A lysine just past a tight asparagine–glycine turn marks the site on this target, leucine–tRNA ligase from a Gammaproteobacteria bacterium. The binder is an 88-residue minibinder. Every structure and outcome here comes from comparing computer predictions, and none is measured.

Target sequence: MWNQLGNQNIIIDVEWPEADESLLEKKSIEIAIQINGKLRGQITVDSNLPQIEIEKIAKEQENIRKYIEGKDTKKIIYIDKKLLNFVI

Starting binder: SSSSSDEEDERVVALGVEAVIVGIESSEDEPEFDTLLPNFTRSQVDRVVRRVLARVPGVEIEVELVGPGADGEGKYKFKVKVEKRKSS

Here is the predicted structure of the unmutated complex.
Amino acid sequence: MWNQLGNQNIIIDVEWPEADESLLEKKSIEIAIQINGKLRGQITVDSNLPQIEIEKIAKEQENIRKYIEGKDTKKIIYIDKKLLNFVI
Amino acid sequence: SSSSSDEEDERVVALGVEAVIVGIESSEDEPEFDTLLPNFTRSQVDRVVRRVLARVPGVEIEVELVGPGADGEGKYKFKVKVEKRKSS
Repeated sequence: MWNQLGNQNIIIDVEWPEADESLLEKKSIEIAIQINGKLRGQITVDSNLPQIEIEKIAKEQENIRKYIEGKDTKKIIYIDKKLLNFVI
Repeated sequence: SSSSSDEEDERVVALGVEAVIVGIESSEDEPEFDTLLPNFTRSQVDRVVRRVLARVPGVEIEVELVGPGADGEGKYKFKVKVEKRKSS
């Protein structure tokens, strides 16, 4: 009875790879960021991002943040996958 | 004669008009300003310009192609220069 030595089932990978992540994405778009109609920057984002996430990323840009910080945004105009304009 | 692509096309044009008008309104002390319409076709930009001119008297609009846009679809970056005329 030498079953105790049968250790031939060695699993090399114990972590499950993330196989689904790369299936239906990988499209990036460039969006112009404007303040009061004037171009102030641009960002590259996934084409699947909703407007609210694009706004967050745009506001994190230094050359955008300095214009918006401390001011109320009156209106936001978003042209899908083309431009985002902050009206201050 | 309408299709789903025609509906998207009209939406892009309508939002472009709103962005230009916001620029005009936000630059009340400036005799001119520049804005950008990225990833627009020439047809879309021409319609934006025509509709802005119909709604806002006393302005002149010039369009200049200033960069590439999406490949293969006739989309480009257009600079839209708006000049305000003071009527007397």

The binder meets the target mainly through its first helix and first strand. Each trial mutates the parent sequence, meaning the best design so far.

Problem: Does V22I/L37M/F40Y reduce the binder's predicted affinity?

Solution: Yes, predicted affinity falls sharply, and no reliable complex emerges. In the parent, helix residue V22 rests against target V87, while on the strand L37 grazes target L83 and F40 lies against target I79 and K82. Extra bulk or tyrosine's hydroxyl may fit poorly, but no single mutation can be blamed.

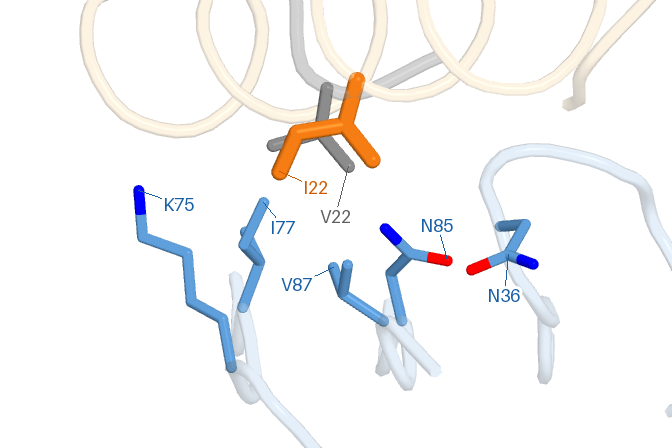
V22I near target I77, N85 and V87, with the old side chain gray, the new one orange and target residues blue. Each close-up shows one of several predicted models, with close polar atoms joined by dashes; the text follows the consensus of the predictions, so the two can differ.

Problem: Does L15Q/F33R/L37M give better predicted affinity than the parent sequence?

Solution: No, far poorer, with no dependable binding mode. Glutamine makes the helix contact with target I79 polar, and arginine puts a positive charge where F33 brushes target K38. Either could hurt, as could L37M, which this trial shares with the previous one.

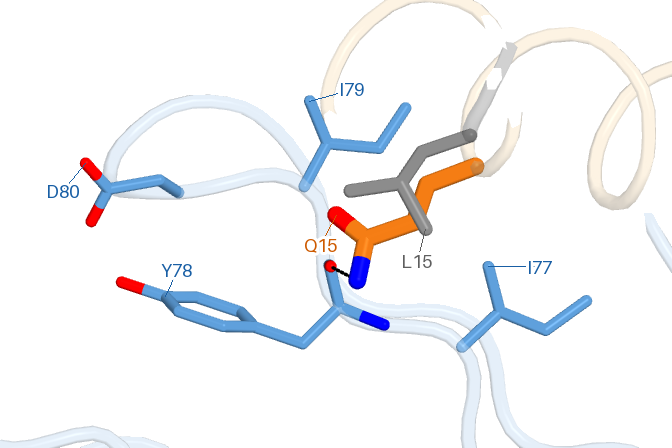
L15Q beside target I77, Y78 and I79.

Problem: Is V12L/E30V/L36I a predicted upgrade for binding?

Solution: No, it is a predicted downgrade. Binder L12 keeps target K82 but loses I79, and valine removes the salt bridge from binder E30 to target K38. Binder I36 retains its backbone hydrogen bond to target Q34 but leaves L39. Salt bridges rearrange elsewhere, apparently without making up for these losses.

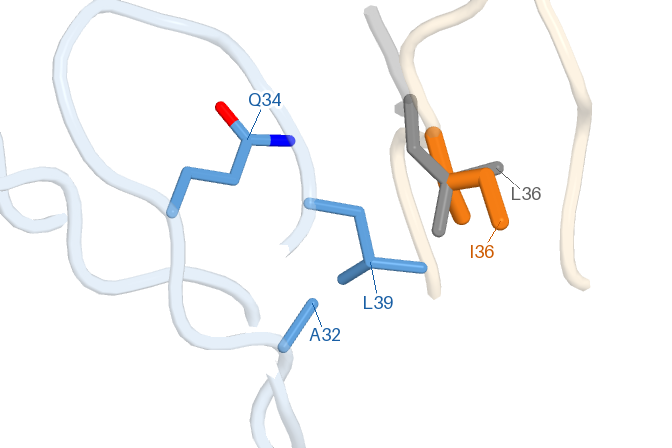
L36I with target A32, Q34 and L39.

Problem: What is the expected effect of G16A/A19I/T35S on binding?

Solution: It is expected to enhance binding, and this variant becomes the parent sequence. On the helix, A19 only skims target I77 and N85, whereas isoleucine nestles against I77, I79, L83 and N85. Binder A16 remains marginal, and S35 preserves threonine's hydrogen bonds to target Q34 and G37. Filling a largely hydrophobic patch is the likeliest explanation, though A19I is not tested alone.

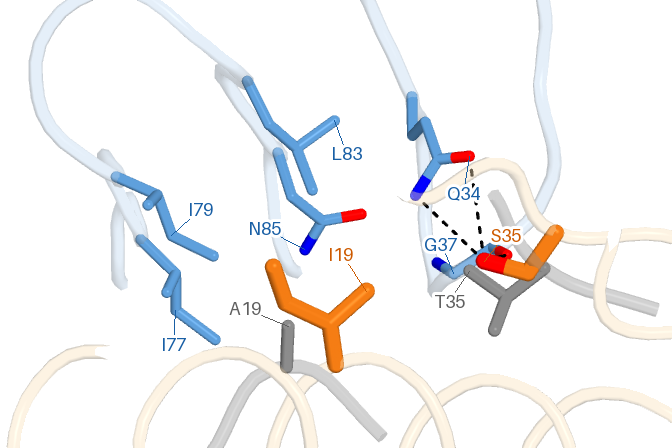
A19I and T35S among target Q34, G37, I77, I79, L83 and N85.

Problem: Is P38L a gain or a loss for predicted binding?

Solution: Seemingly a large loss, as the model cannot place the binder with confidence. The parent's strand proline sits against target K82. Leucine is longer and frees the backbone, so either proline's compactness or its rigidity probably matters.

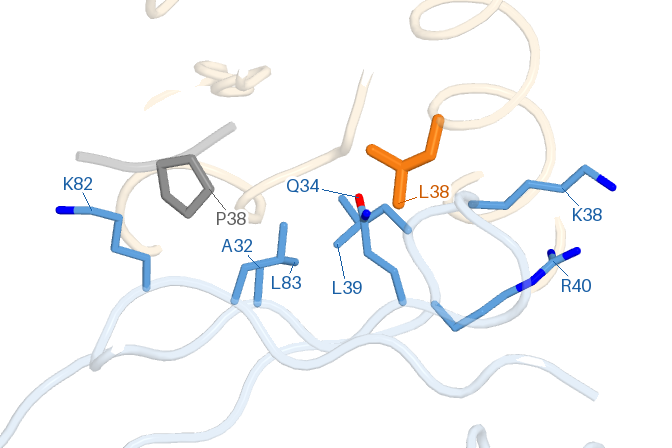
P38L overlaid on the parent's pose, near target A32, K82 and L83.

Problem: Does S27A/P31E/E73L reduce predicted affinity?

Solution: No, predicted affinity increases, and these mutations are carried forward. Alanine gives up the hydrogen bond from loop residue S27 to target K38, but E31 forms a salt bridge with that lysine where proline had no lasting contact. L73 just reaches target K82, and binder L36 and P38 settle against target A32. The charge pair plausibly helps, though its share is unknown.

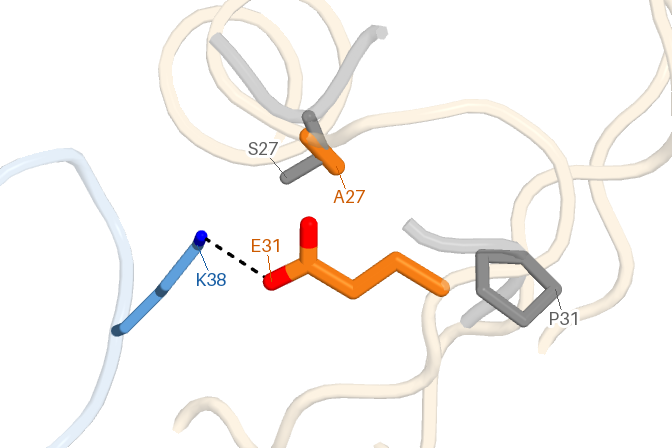
S27A and P31E around target K38, with the old binder overlaid on the new pose.

Problem: Does P38L give better predicted affinity than this updated parent sequence?

Solution: No, far poorer, again without a reliable complex. Here the proline fits against both target A32 and K82. The same result in a different background strengthens the case for keeping it.

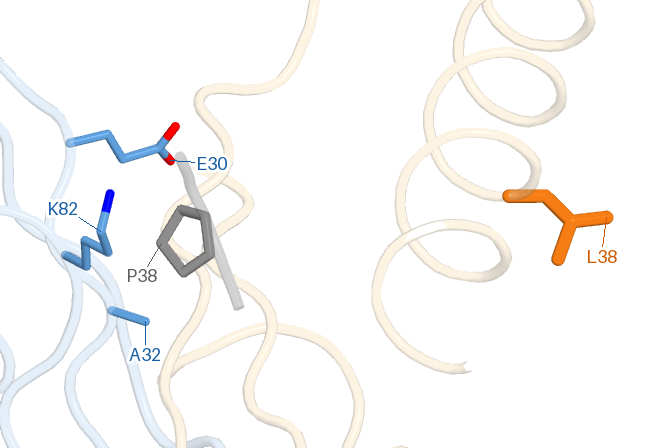
P38L overlaid on the parent's pose, beside target E30, A32 and K82.

Problem: Is A16E/S26Y/N39Y a predicted upgrade for binding?

Solution: No, it is a steep predicted downgrade, leaving the binder's placement uncertain. In the parent, A16 lies near target I79, S26 near target N36 and K38, and N39 hydrogen-bonds with target E30, K81 and K82. A charge beside isoleucine could be costly, as could crowding by either tyrosine.

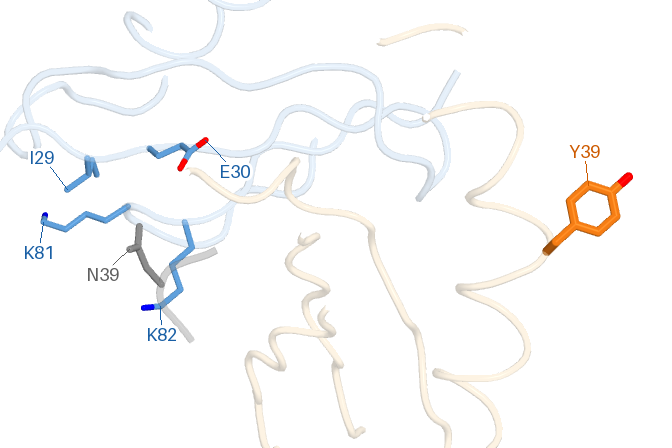
N39Y overlaid on the parent's pose, near target E30, K81 and K82.

Problem: What is the expected effect of N39W on binding?

Solution: It is expected to have essentially no effect, so the parent sequence stays. Tryptophan keeps the hydrogen bonds with target E30 and K82, loses the one to K81 and leans against K82. This strand position evidently has room for a large ring, so bulk here is an unlikely explanation for the previous trial.

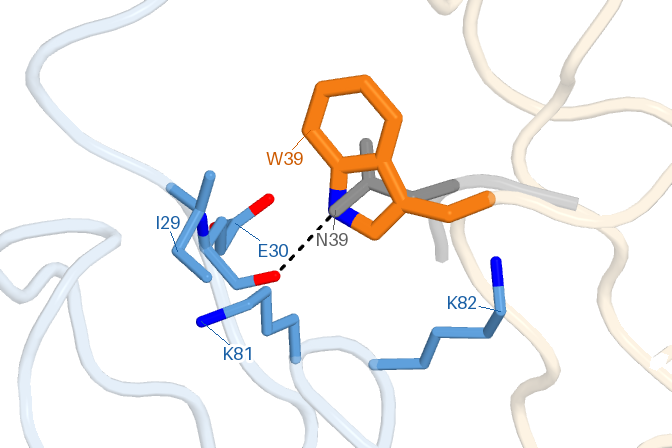
N39W with target I29, E30, K81 and K82.

Problem: Is I19V/S26Y/P38L a gain or a loss for predicted binding?

Solution: Seemingly a heavy loss, with no trustworthy pose. Valine shortens the side chain covering target I77 and I79, and tyrosine adds bulk near target N36. Since P38L alone has an equally severe outcome, the trial says little about those other mutations.

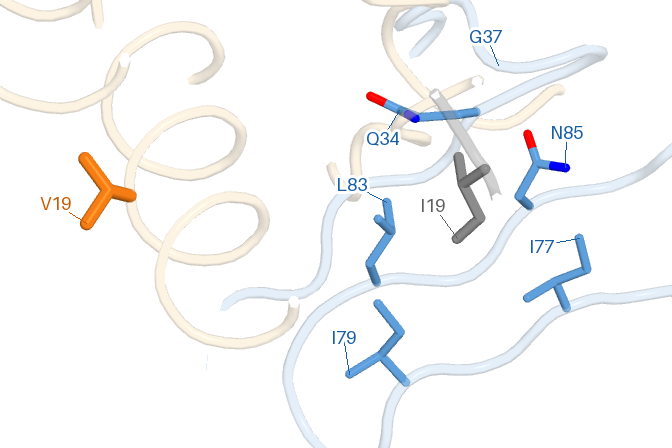
I19V overlaid on the parent's pose, near target I77, I79, L83 and N85.

Problem: Does F33D/D34Q/P38W reduce predicted affinity?

Solution: Yes, predicted affinity drops greatly, and no convincing complex forms. In the parent's strand, F33 rests on target K38 and D34 pairs its backbone with target L39. Replacing proline with bulky tryptophan is the leading suspect, given P38L, but losing the phenyl ring may contribute.

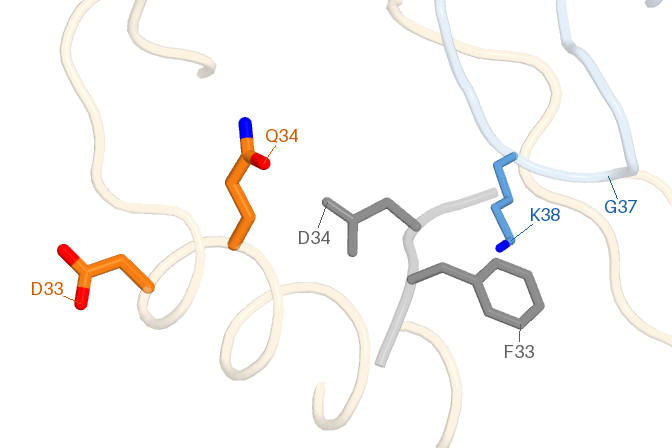
F33D and D34Q overlaid on the parent's pose, by target G37 and K38.

Problem: Does D34Y give better predicted affinity than the parent sequence?

Solution: No, about equal, and it is not kept. Tyrosine preserves the backbone hydrogen bond to target L39 and adds packing there, while binder N39 loses its bond to target E30. The backbone seems to matter more than the side chain at this position.

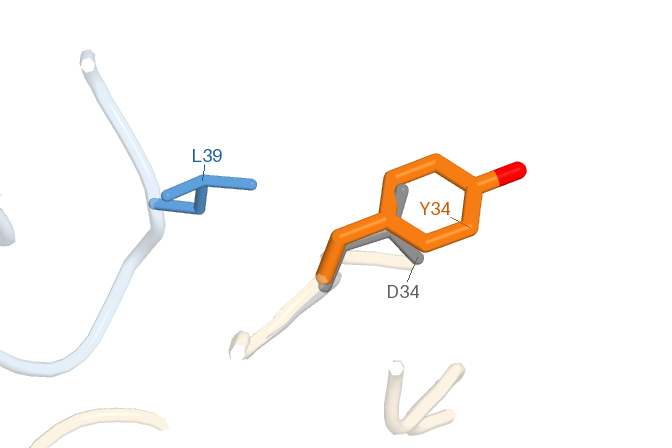
D34Y next to target L39.

Problem: Is G23R a predicted upgrade for binding?

Solution: No, it is a predicted downgrade. The helix glycine barely meets the target's turn, whereas arginine presses on target G37 and K38, bringing like charges together. Binder E31 and F33 lose their hold on K38, and D34 loses its backbone bond to target L39. Repulsion and crowding probably both contribute.

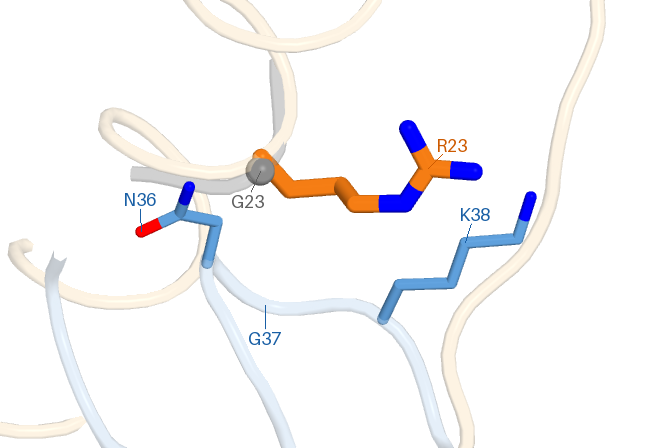
G23R facing target N36, G37 and K38.

Problem: What is the expected effect of V12W/E31S/D34F on binding?

Solution: It is expected to diminish binding. Binder W12 still contacts target I79 and K82, and F34 keeps the backbone bond to target L39. Serine, however, removes the salt bridge to target K38. That is the most plausible cause, especially as position 34 tolerates tyrosine, but it is not isolated.

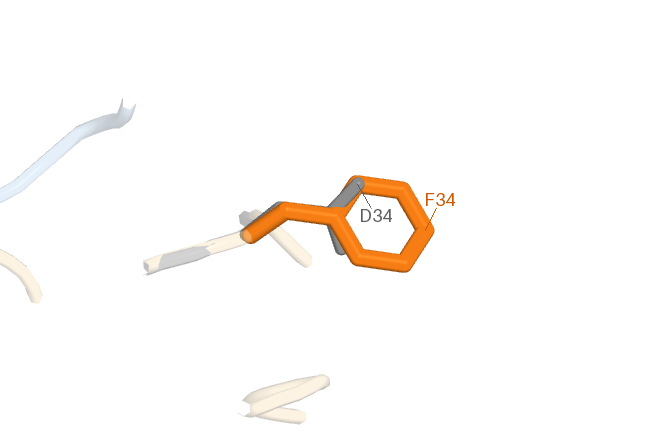
D34F, with no target residue close enough to draw.

Problem: Is V22L/D34R/L36V a gain or a loss for predicted binding?

Solution: Seemingly a loss. Binder L22 keeps target V87 but loses N36, and R34 maintains the backbone pairing. V36 still touches target L39 but gives up A32, Q42 and the hydrogen bond to Q34. Together with the earlier L36I trial, this suggests that side chains branching next to the backbone fit less well than leucine, although both trials include other mutations.

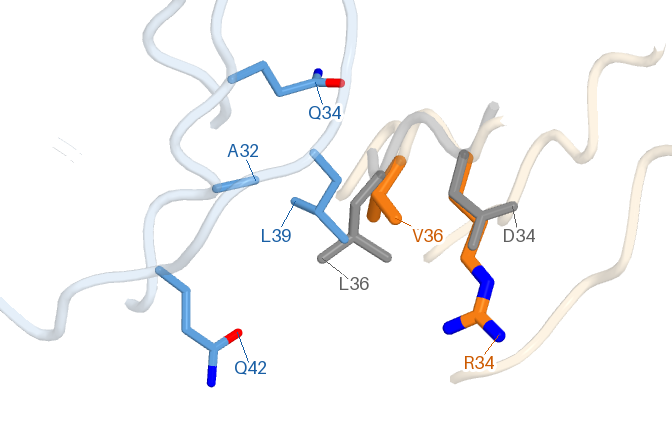
L36V and D34R near target A32, Q34, L39 and Q42.

Problem: Does S26D reduce predicted affinity?

Solution: No, predicted affinity increases, and the mutation is kept. The helix serine only brushes target N36 and K38, while aspartate sits against both and forms a salt bridge with K38. This lone mutation earns the credit, probably by placing a short acidic side chain beside the lysine.

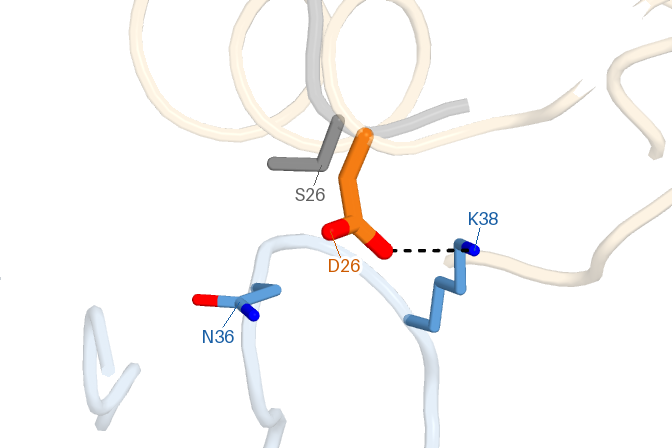
S26D with target N36 and K38.

The best design carries G16A/A19I/S26D/S27A/P31E/T35S/E73L. It is predicted to bind far better than the starting binder, with a confidently modelled interface.

Final binder: SSSSSDEEDERVVALAVEIVIVGIEDAEDEEEFDSLLPNFTRSQVDRVVRRVLARVPGVEIEVELVGPGADGLGKYKFKVKVEKRKSS

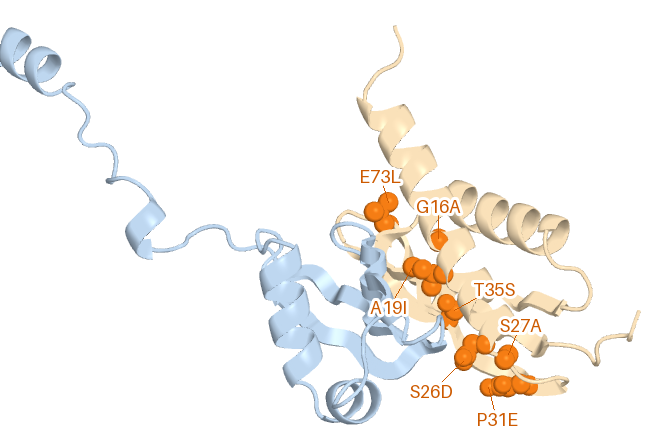
The whole final complex, with the target pale blue, the binder pale orange and side chains that differ from the start as orange spheres.

The predictions favor acidic partners for target K38, supplied by binder D26 and E31, with F33 lying alongside. They also favor hydrophobic helix residues, V12, L15 and I19, over the patch around target I77 and I79, with V22 nearby. Salt bridges from binder E18, D71 and K75 reach target K75, K27 and E30, respectively.

Along the binder's strand, the models favor preserving the hydrogen bonds from positions 34 to 36 to target L39 and Q34, with leucine at 36 and proline at 38 against target A32. Binder positions 34 and 39 accept an aromatic ring without predicted benefit. The predictions argue against replacing binder P38 with a larger residue, stripping acidic partners from target K38, or putting a bulky positive side chain beside that lysine.